# Minibinder variants against UPF0225 protein GJA_15

The target is UPF0225 protein GJA_15 from Pseudomonadota.

Target sequence: MSTKTLPAACPCGGPAYASCCGPYVSGAAIAPTAETLMRSRYTAYTLRNETYLRTTWHPSTCPPDALFADEETVHWLGLEVKSALRLRQRKAESADQPEEINRDSVEFVARYKVNGRAQRLHEVSRFVREMGDGGLRWFYLDGSFPE

Starting binder sequence: NKQLRKLRRIKRALRRKFRNWERKGLKKPEKGWMYRLLVIQLAISRSLIAKYKRKIRKSKGNKKEHRDNKRVLRLARRVKRFVKRLLRKLAKMQ

Backbone model:
Amino acid sequence: MSTKTLPAACPCGGPAYASCCGPYVSGAAIAPTAETLMRSRYTAYTLRNETYLRTTWHPSTCPPDALFADEETVHWLGLEVKSALRLRQRKAESADQPEEINRDSVEFVARYKVNGRAQRLHEVSRFVREMGDGGLRWFYLDGSFPE
Amino acid sequence: NKQLRKLRRIKRALRRKFRNWERKGLKKPEKGWMYRLLVIQLAISRSLIAKYKRKIRKSKGNKKEHRDNKRVLRLARRVKRFVKRLLRKLAKMQ
């Protein structure tokens, strides 16, 4: 745990943590969509919750190394989700294949500060839905970086 | 010098991680995770370069401090170039 208390507002930019990402990060509930999973994983990064990140990472792609080494200079400033719902809706309308129902992408910009300097991370994250603990659930697969 | 040792340690750790990932035949999410690590480290290196340019100017009246700050700046620039090279390699991997 990177903090001594849980946040009141959700780091992902949603409402209060307890009614936004909290249930997912704690394991009380399973994220129902790729976007919800992406938001909760961002929140887990801000809380340095490695357990949640690993349990929601697809096993074929989860890195073997510790996720939070000695780098404590990153301060996350916020998250902007760009196109998850609209992209998913368009793919569903055009898709005839079962694989597309169980695949989704979320495009976002996360802002962070390093030694007083603001930075941006722009990622398109891919997700797959497979049987896991607690039933059918979304897993993070990988990302691509438009910029 | 404490900052010099830290920069050397960081460079060695990154080199080790990248070699390990190359040897494993690199799965795509490991590529994504490595990209995020490298981008953050690039930002750190850029920040250190800016910081030590200022410290070099402020330490002109102190010969030892001036030399030490120059050494840190040179190493930070080398780490930045190394990270950029790794990012280019990562961009070419499938």

All structures and outcomes here are computed predictions, and none has been tested by experiment.

Variant 1. P29->T scores above the starting design. In the binder's second helix, both proline and threonine rest against target T61, so the contacts do not explain the gain. Proline constrains the backbone and lacks an amide hydrogen, and replacing it may let the helix settle more comfortably. This variant becomes the parent, the design on which further mutations are made.

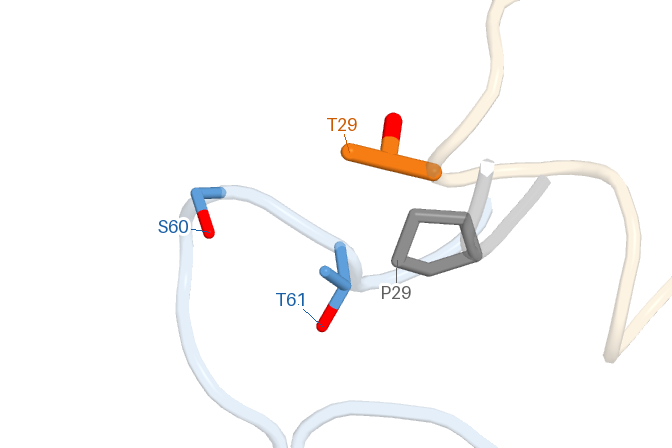
P29->T near target S60 and T61, with the old binder laid onto the new pose, the old side chain gray, the new one orange and target residues blue. Dashes in these pictures mark polar contacts in a single prediction; the text counts only contacts that most of the models share.

Variant 2. K24->R ranks higher than the parent. The lysine, in the binder's first helix, has no lasting contact with the target, whereas arginine lies against target P64 and forms a salt bridge with target D65. Binder K17 gives up its own salt bridge to D65 but still touches it. Arginine's longer reach and broad charged group probably suit this acidic loop, and the mutation is kept.

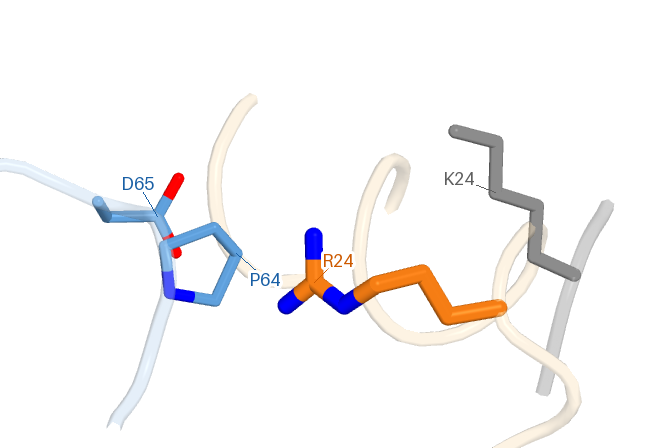
K24->R beside target P64 and D65, with the old binder laid onto the new pose.

Variant 3. I10->H/Y35->R/S47->F scores far below the parent. In the parent, binder I10 touches target E72, binder Y35 leans on target F145, and binder S47 nestles among target V114, N115 and R117, hydrogen bonding to N115. The variant cannot be placed reliably on the target, so there are no new contacts to read, and the loss cannot be assigned to any one mutation.

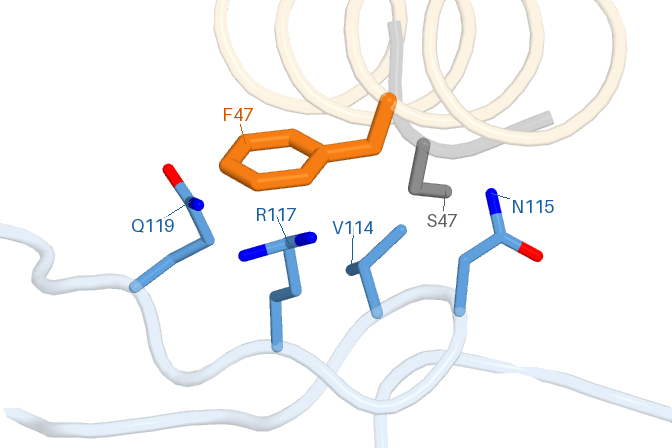
S47->F with target V114, N115, R117 and Q119.

Variant 4. With K6->M, the binder is predicted to bind more weakly than the parent. Either side chain at this first-helix position touches target E71, and elsewhere binder R54 moves away from the like-charged target R117. Neither observation accounts for the drop, though a positive charge near the target's E71 and E72 may help even without a salt bridge. Lysine stays.

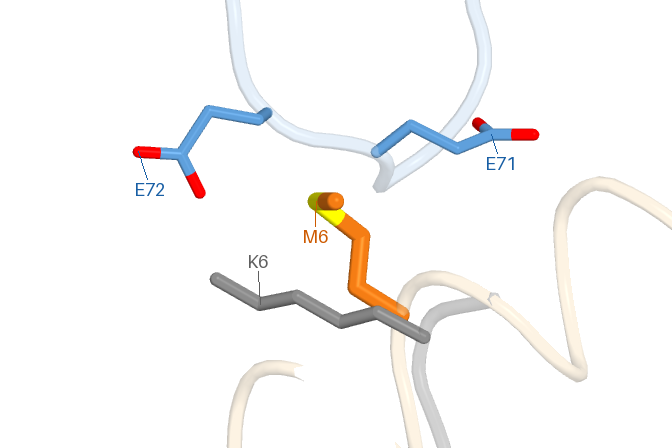
K6->M next to target E71 and E72.

Variant 5. K17->I ranks far lower than the parent. From the first helix, lysine touches target D65 and hydrogen bonds to the backbone of target A66. Isoleucine cannot donate that bond and holds no steady contact. The binder shifts, its R9 losing a salt bridge to target E71 and its R24 leaving target P64. The bond to A66 may therefore help hold this helix along the target loop.

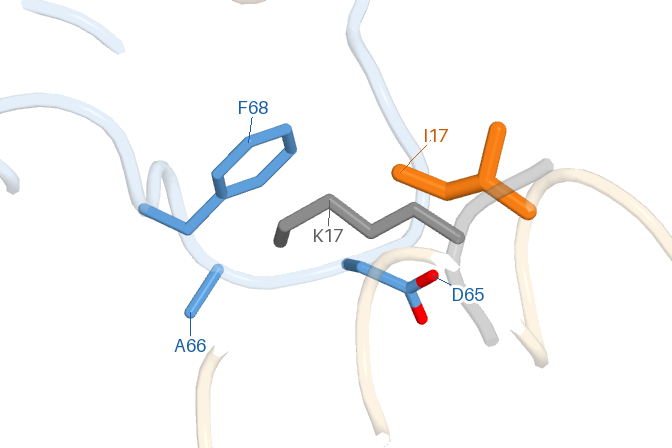
K17->I with target D65, A66 and F68.

Variant 6. S47->Y is expected to give a much weaker binder. The parent's serine hydrogen bonds to target N115 and fits close to target V114 and R117, but with tyrosine no dependable bound arrangement emerges. A rigid aromatic ring is probably too bulky here, which would also fit the result with phenylalanine in variant 3.

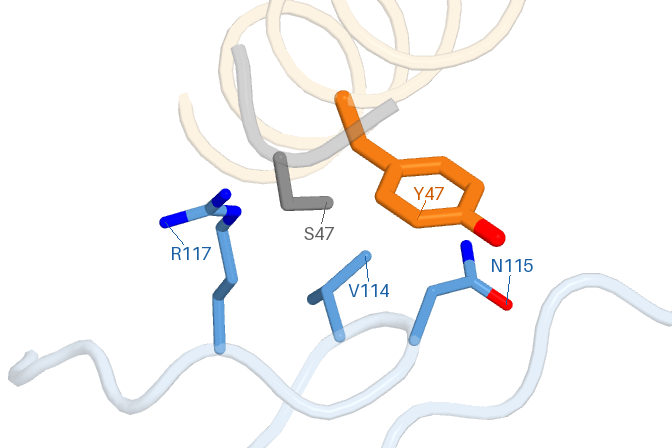
S47->Y among target V114, N115 and R117.

Variant 7. V39->W scores far below the parent. Valine, in the second helix, only grazes target Y112, and the tryptophan variant has no trustworthy placement. A light contact need not mean spare room: the large indole ring may keep the helix from seating against the target.

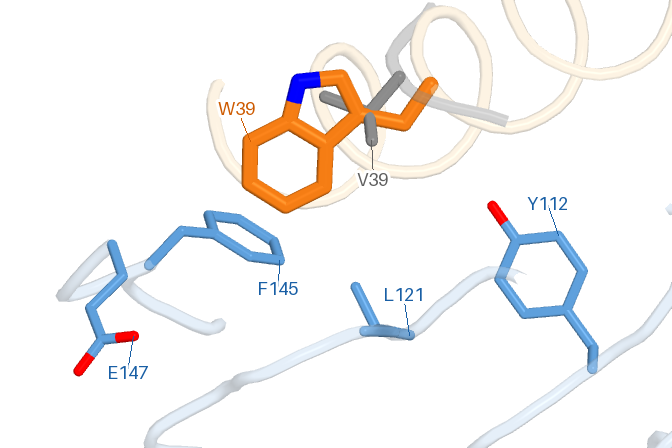
V39->W with target Y112, L121, F145 and E147.

Variant 8. K6->I/I10->Y/A43->I ranks much lower than the parent. Before the change, binder K6 and I10 meet target E71 and E72 respectively, while binder A43 sits against target Y112 and Q119. Afterward the complex is too uncertain to interpret. Lost charge near the acidic loop and added bulk at positions 10 and 43 are all plausible causes that this variant cannot separate.

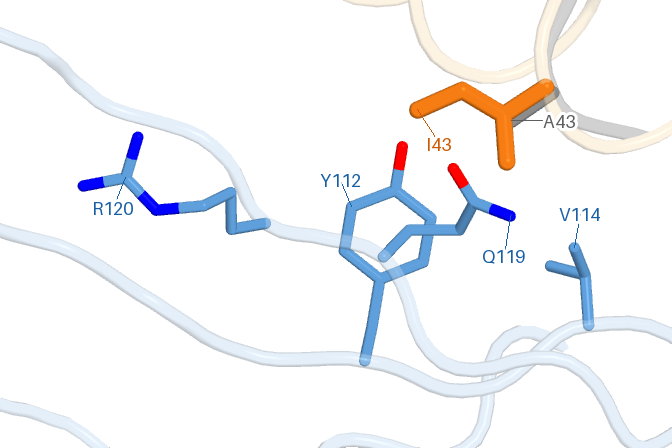
A43->I near target Y112, V114 and Q119, with the variant laid onto the parent's pose.

Variant 9. The A43->W variant is predicted to bind far more weakly. Alanine's methyl group lies against Y112 and Q119 on the target's strands, and with tryptophan no credible binding position is found. The second helix probably passes too close to admit a large residue, a reading consistent with the isoleucine in variant 8.

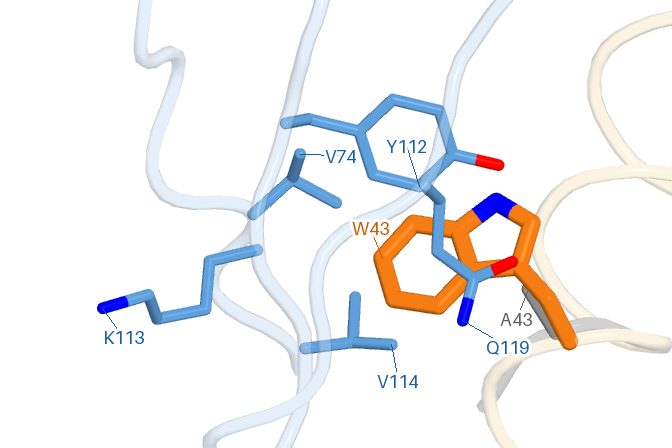
A43->W near target V74, Y112, V114 and Q119, with the variant laid onto the parent's pose.

Variant 10. I10->A/A13->R/K17->I scores above the parent. At binder position 13, where alanine has no steady partner, arginine forms a salt bridge with target E72, lies against target A69 and hydrogen bonds to the backbone of target A66. Binder I17 still touches target D65 but lacks lysine's bond to A66, and binder A10 leaves target E72 and just brushes E71. Recall that K17->I alone is very costly. It is probably tolerated here because R13 takes over the backbone bond, although the individual contributions are not isolated. All three mutations pass into the new parent.

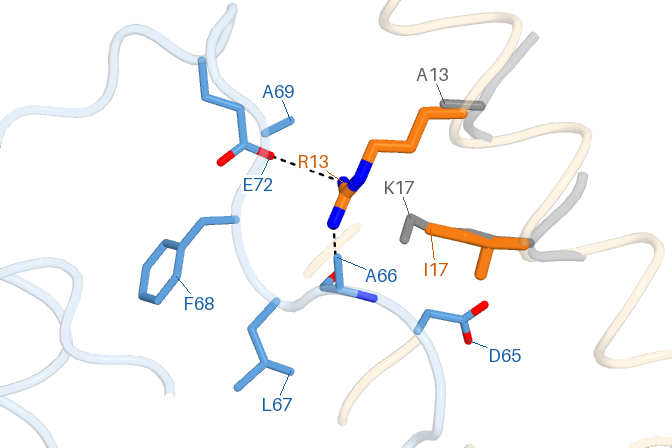
A13->R and K17->I along target D65, A66, A69 and E72.

Variant 11. R13->M ranks far lower than this new parent. Methionine keeps the contact with target A69 but loses both the salt bridge to target E72 and the bond to the A66 backbone. Binder K6 pairs with E72 instead, binder K6 and R9 come away from target E71, and binder R24 leaves target P64. A long side chain seems insufficient without arginine's charged, hydrogen-donating tip.

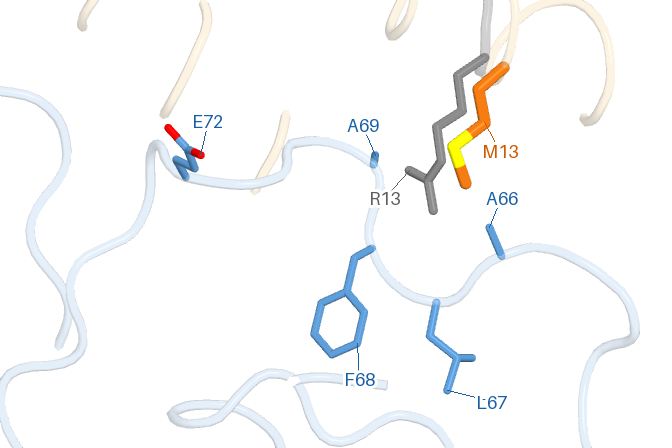
R13->M with target A66, A69 and E72.

Variant 12. S47->E scores about level with the parent. Glutamate trades serine's hydrogen bond to target N115 for a salt bridge with target R117 and touches target V114 and N115, while binder L48 loses contact with N115. The gains and losses may simply cancel. This site appears to accept a flexible polar residue more readily than a ring, and the parent keeps serine.

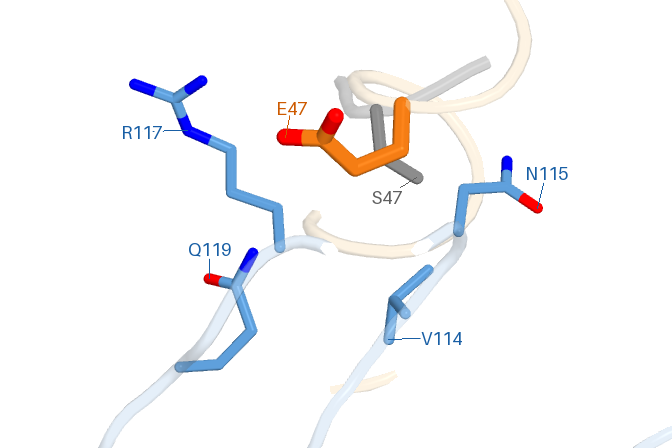
S47->E among target V114, N115, R117 and Q119.

Variant 13. L48->H leaves the ranking essentially unchanged. Leucine, in the second helix, rests against target N115, and histidine hydrogen bonds to it instead. Binder A43 and I44 gain contact with target Y112 and V74 respectively, while binder S47 slips off target R117. A new hydrogen bond may add little if it only replaces bonds to water. The mutation is not carried forward.

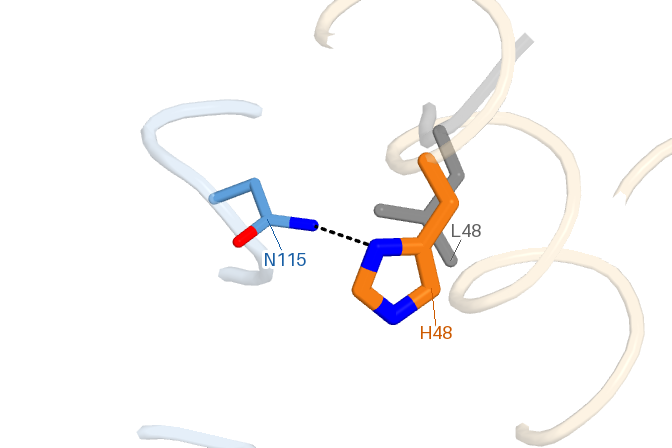
L48->H beside target N115.

Variant 14. With R13->L, the design is expected to be a much weaker binder. Leucine touches target D65 and A69 but cannot reproduce arginine's bonds to target A66 and E72. The binder shifts, losing contacts with target E71 and P64. New salt bridges from binder K6 to target E72 and binder R16 to target D65 do not compensate. As with methionine, nonpolar contact seems a poor substitute for a polar anchor.

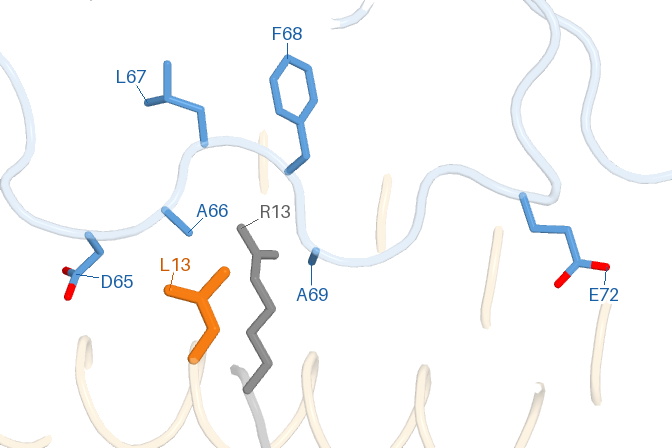
R13->L with target D65, A66, A69 and E72.

Variant 15. R24->F/L37->R/L48->K scores far below the parent. Phenylalanine loses arginine's hold on target P64 and D65. Binder position 37, previously without a steady contact, now forms a salt bridge with D65, and binder position 48 exchanges target N115 for a salt bridge with target E72. Meanwhile binder R13 lets go of target A66 and A69, and binder I17 leaves D65. The new charge pairs apparently cannot offset the disturbed grip on the loop, though no single mutation can be blamed.

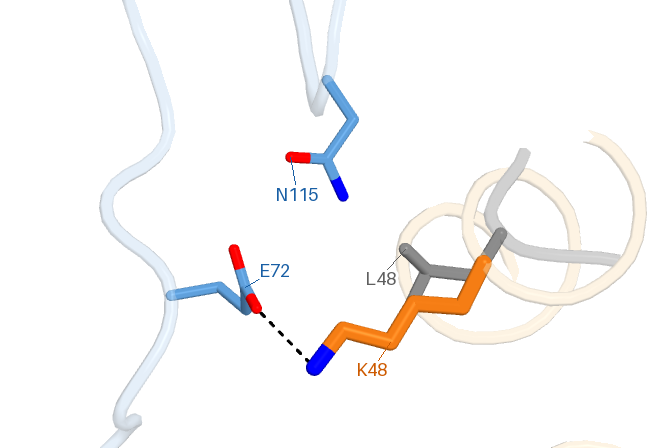
L48->K with target E72 and N115.

The best design overall is variant 10, which carries I10->A/A13->R/K17->I/K24->R/P29->T and ranks far higher than the start.

Final binder sequence: NKQLRKLRRAKRRLRRIFRNWERRGLKKTEKGWMYRLLVIQLAISRSLIAKYKRKIRKSKGNKKEHRDNKRVLRLARRVKRFVKRLLRKLAKMQ

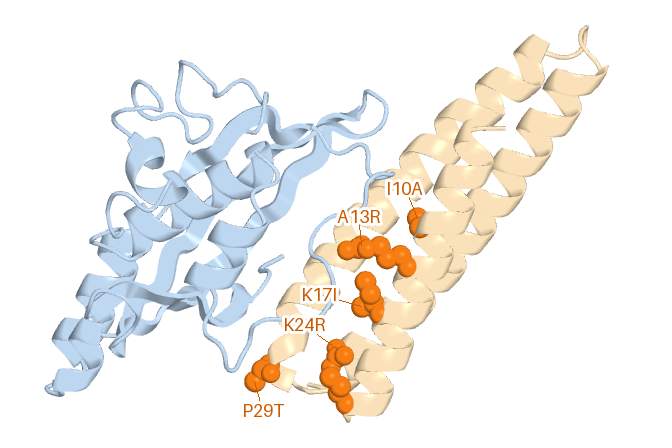
The whole final complex, with the target pale blue, the binder pale orange and side chains that differ from the start as orange spheres.

Along the target's acidic loop, from P64 to E72, the predictions favor long, positively charged side chains on the binder's first helix. Arginine at 13 reaches target E72 and the A66 backbone, arginine at 24 pairs with target D65, and lysine at 6 sits by target E71. Nonpolar replacements at 6 and 13 rank lower. A hydrogen bond donor for the A66 backbone appears worth keeping, whether it comes from binder position 13 or 17.

On the second helix, the modelled interface uses binder W33 against target W57, P63 and L67, binder Y35 against target F145, and binder I40 and I44 against target Y112 and V114. Binder R36 adds bonds to target Y45, Y140 and E123. None of these is varied alone, so their roles rest on contacts only. The predictions favor threonine over proline at binder position 29, compact residues at 39 and 43, and serine or glutamate at 47, while 48 accepts leucine or histidine. They disfavor large aromatic rings at 39, 43 and 47, and extra salt bridges gained at the cost of the existing hold on the loop.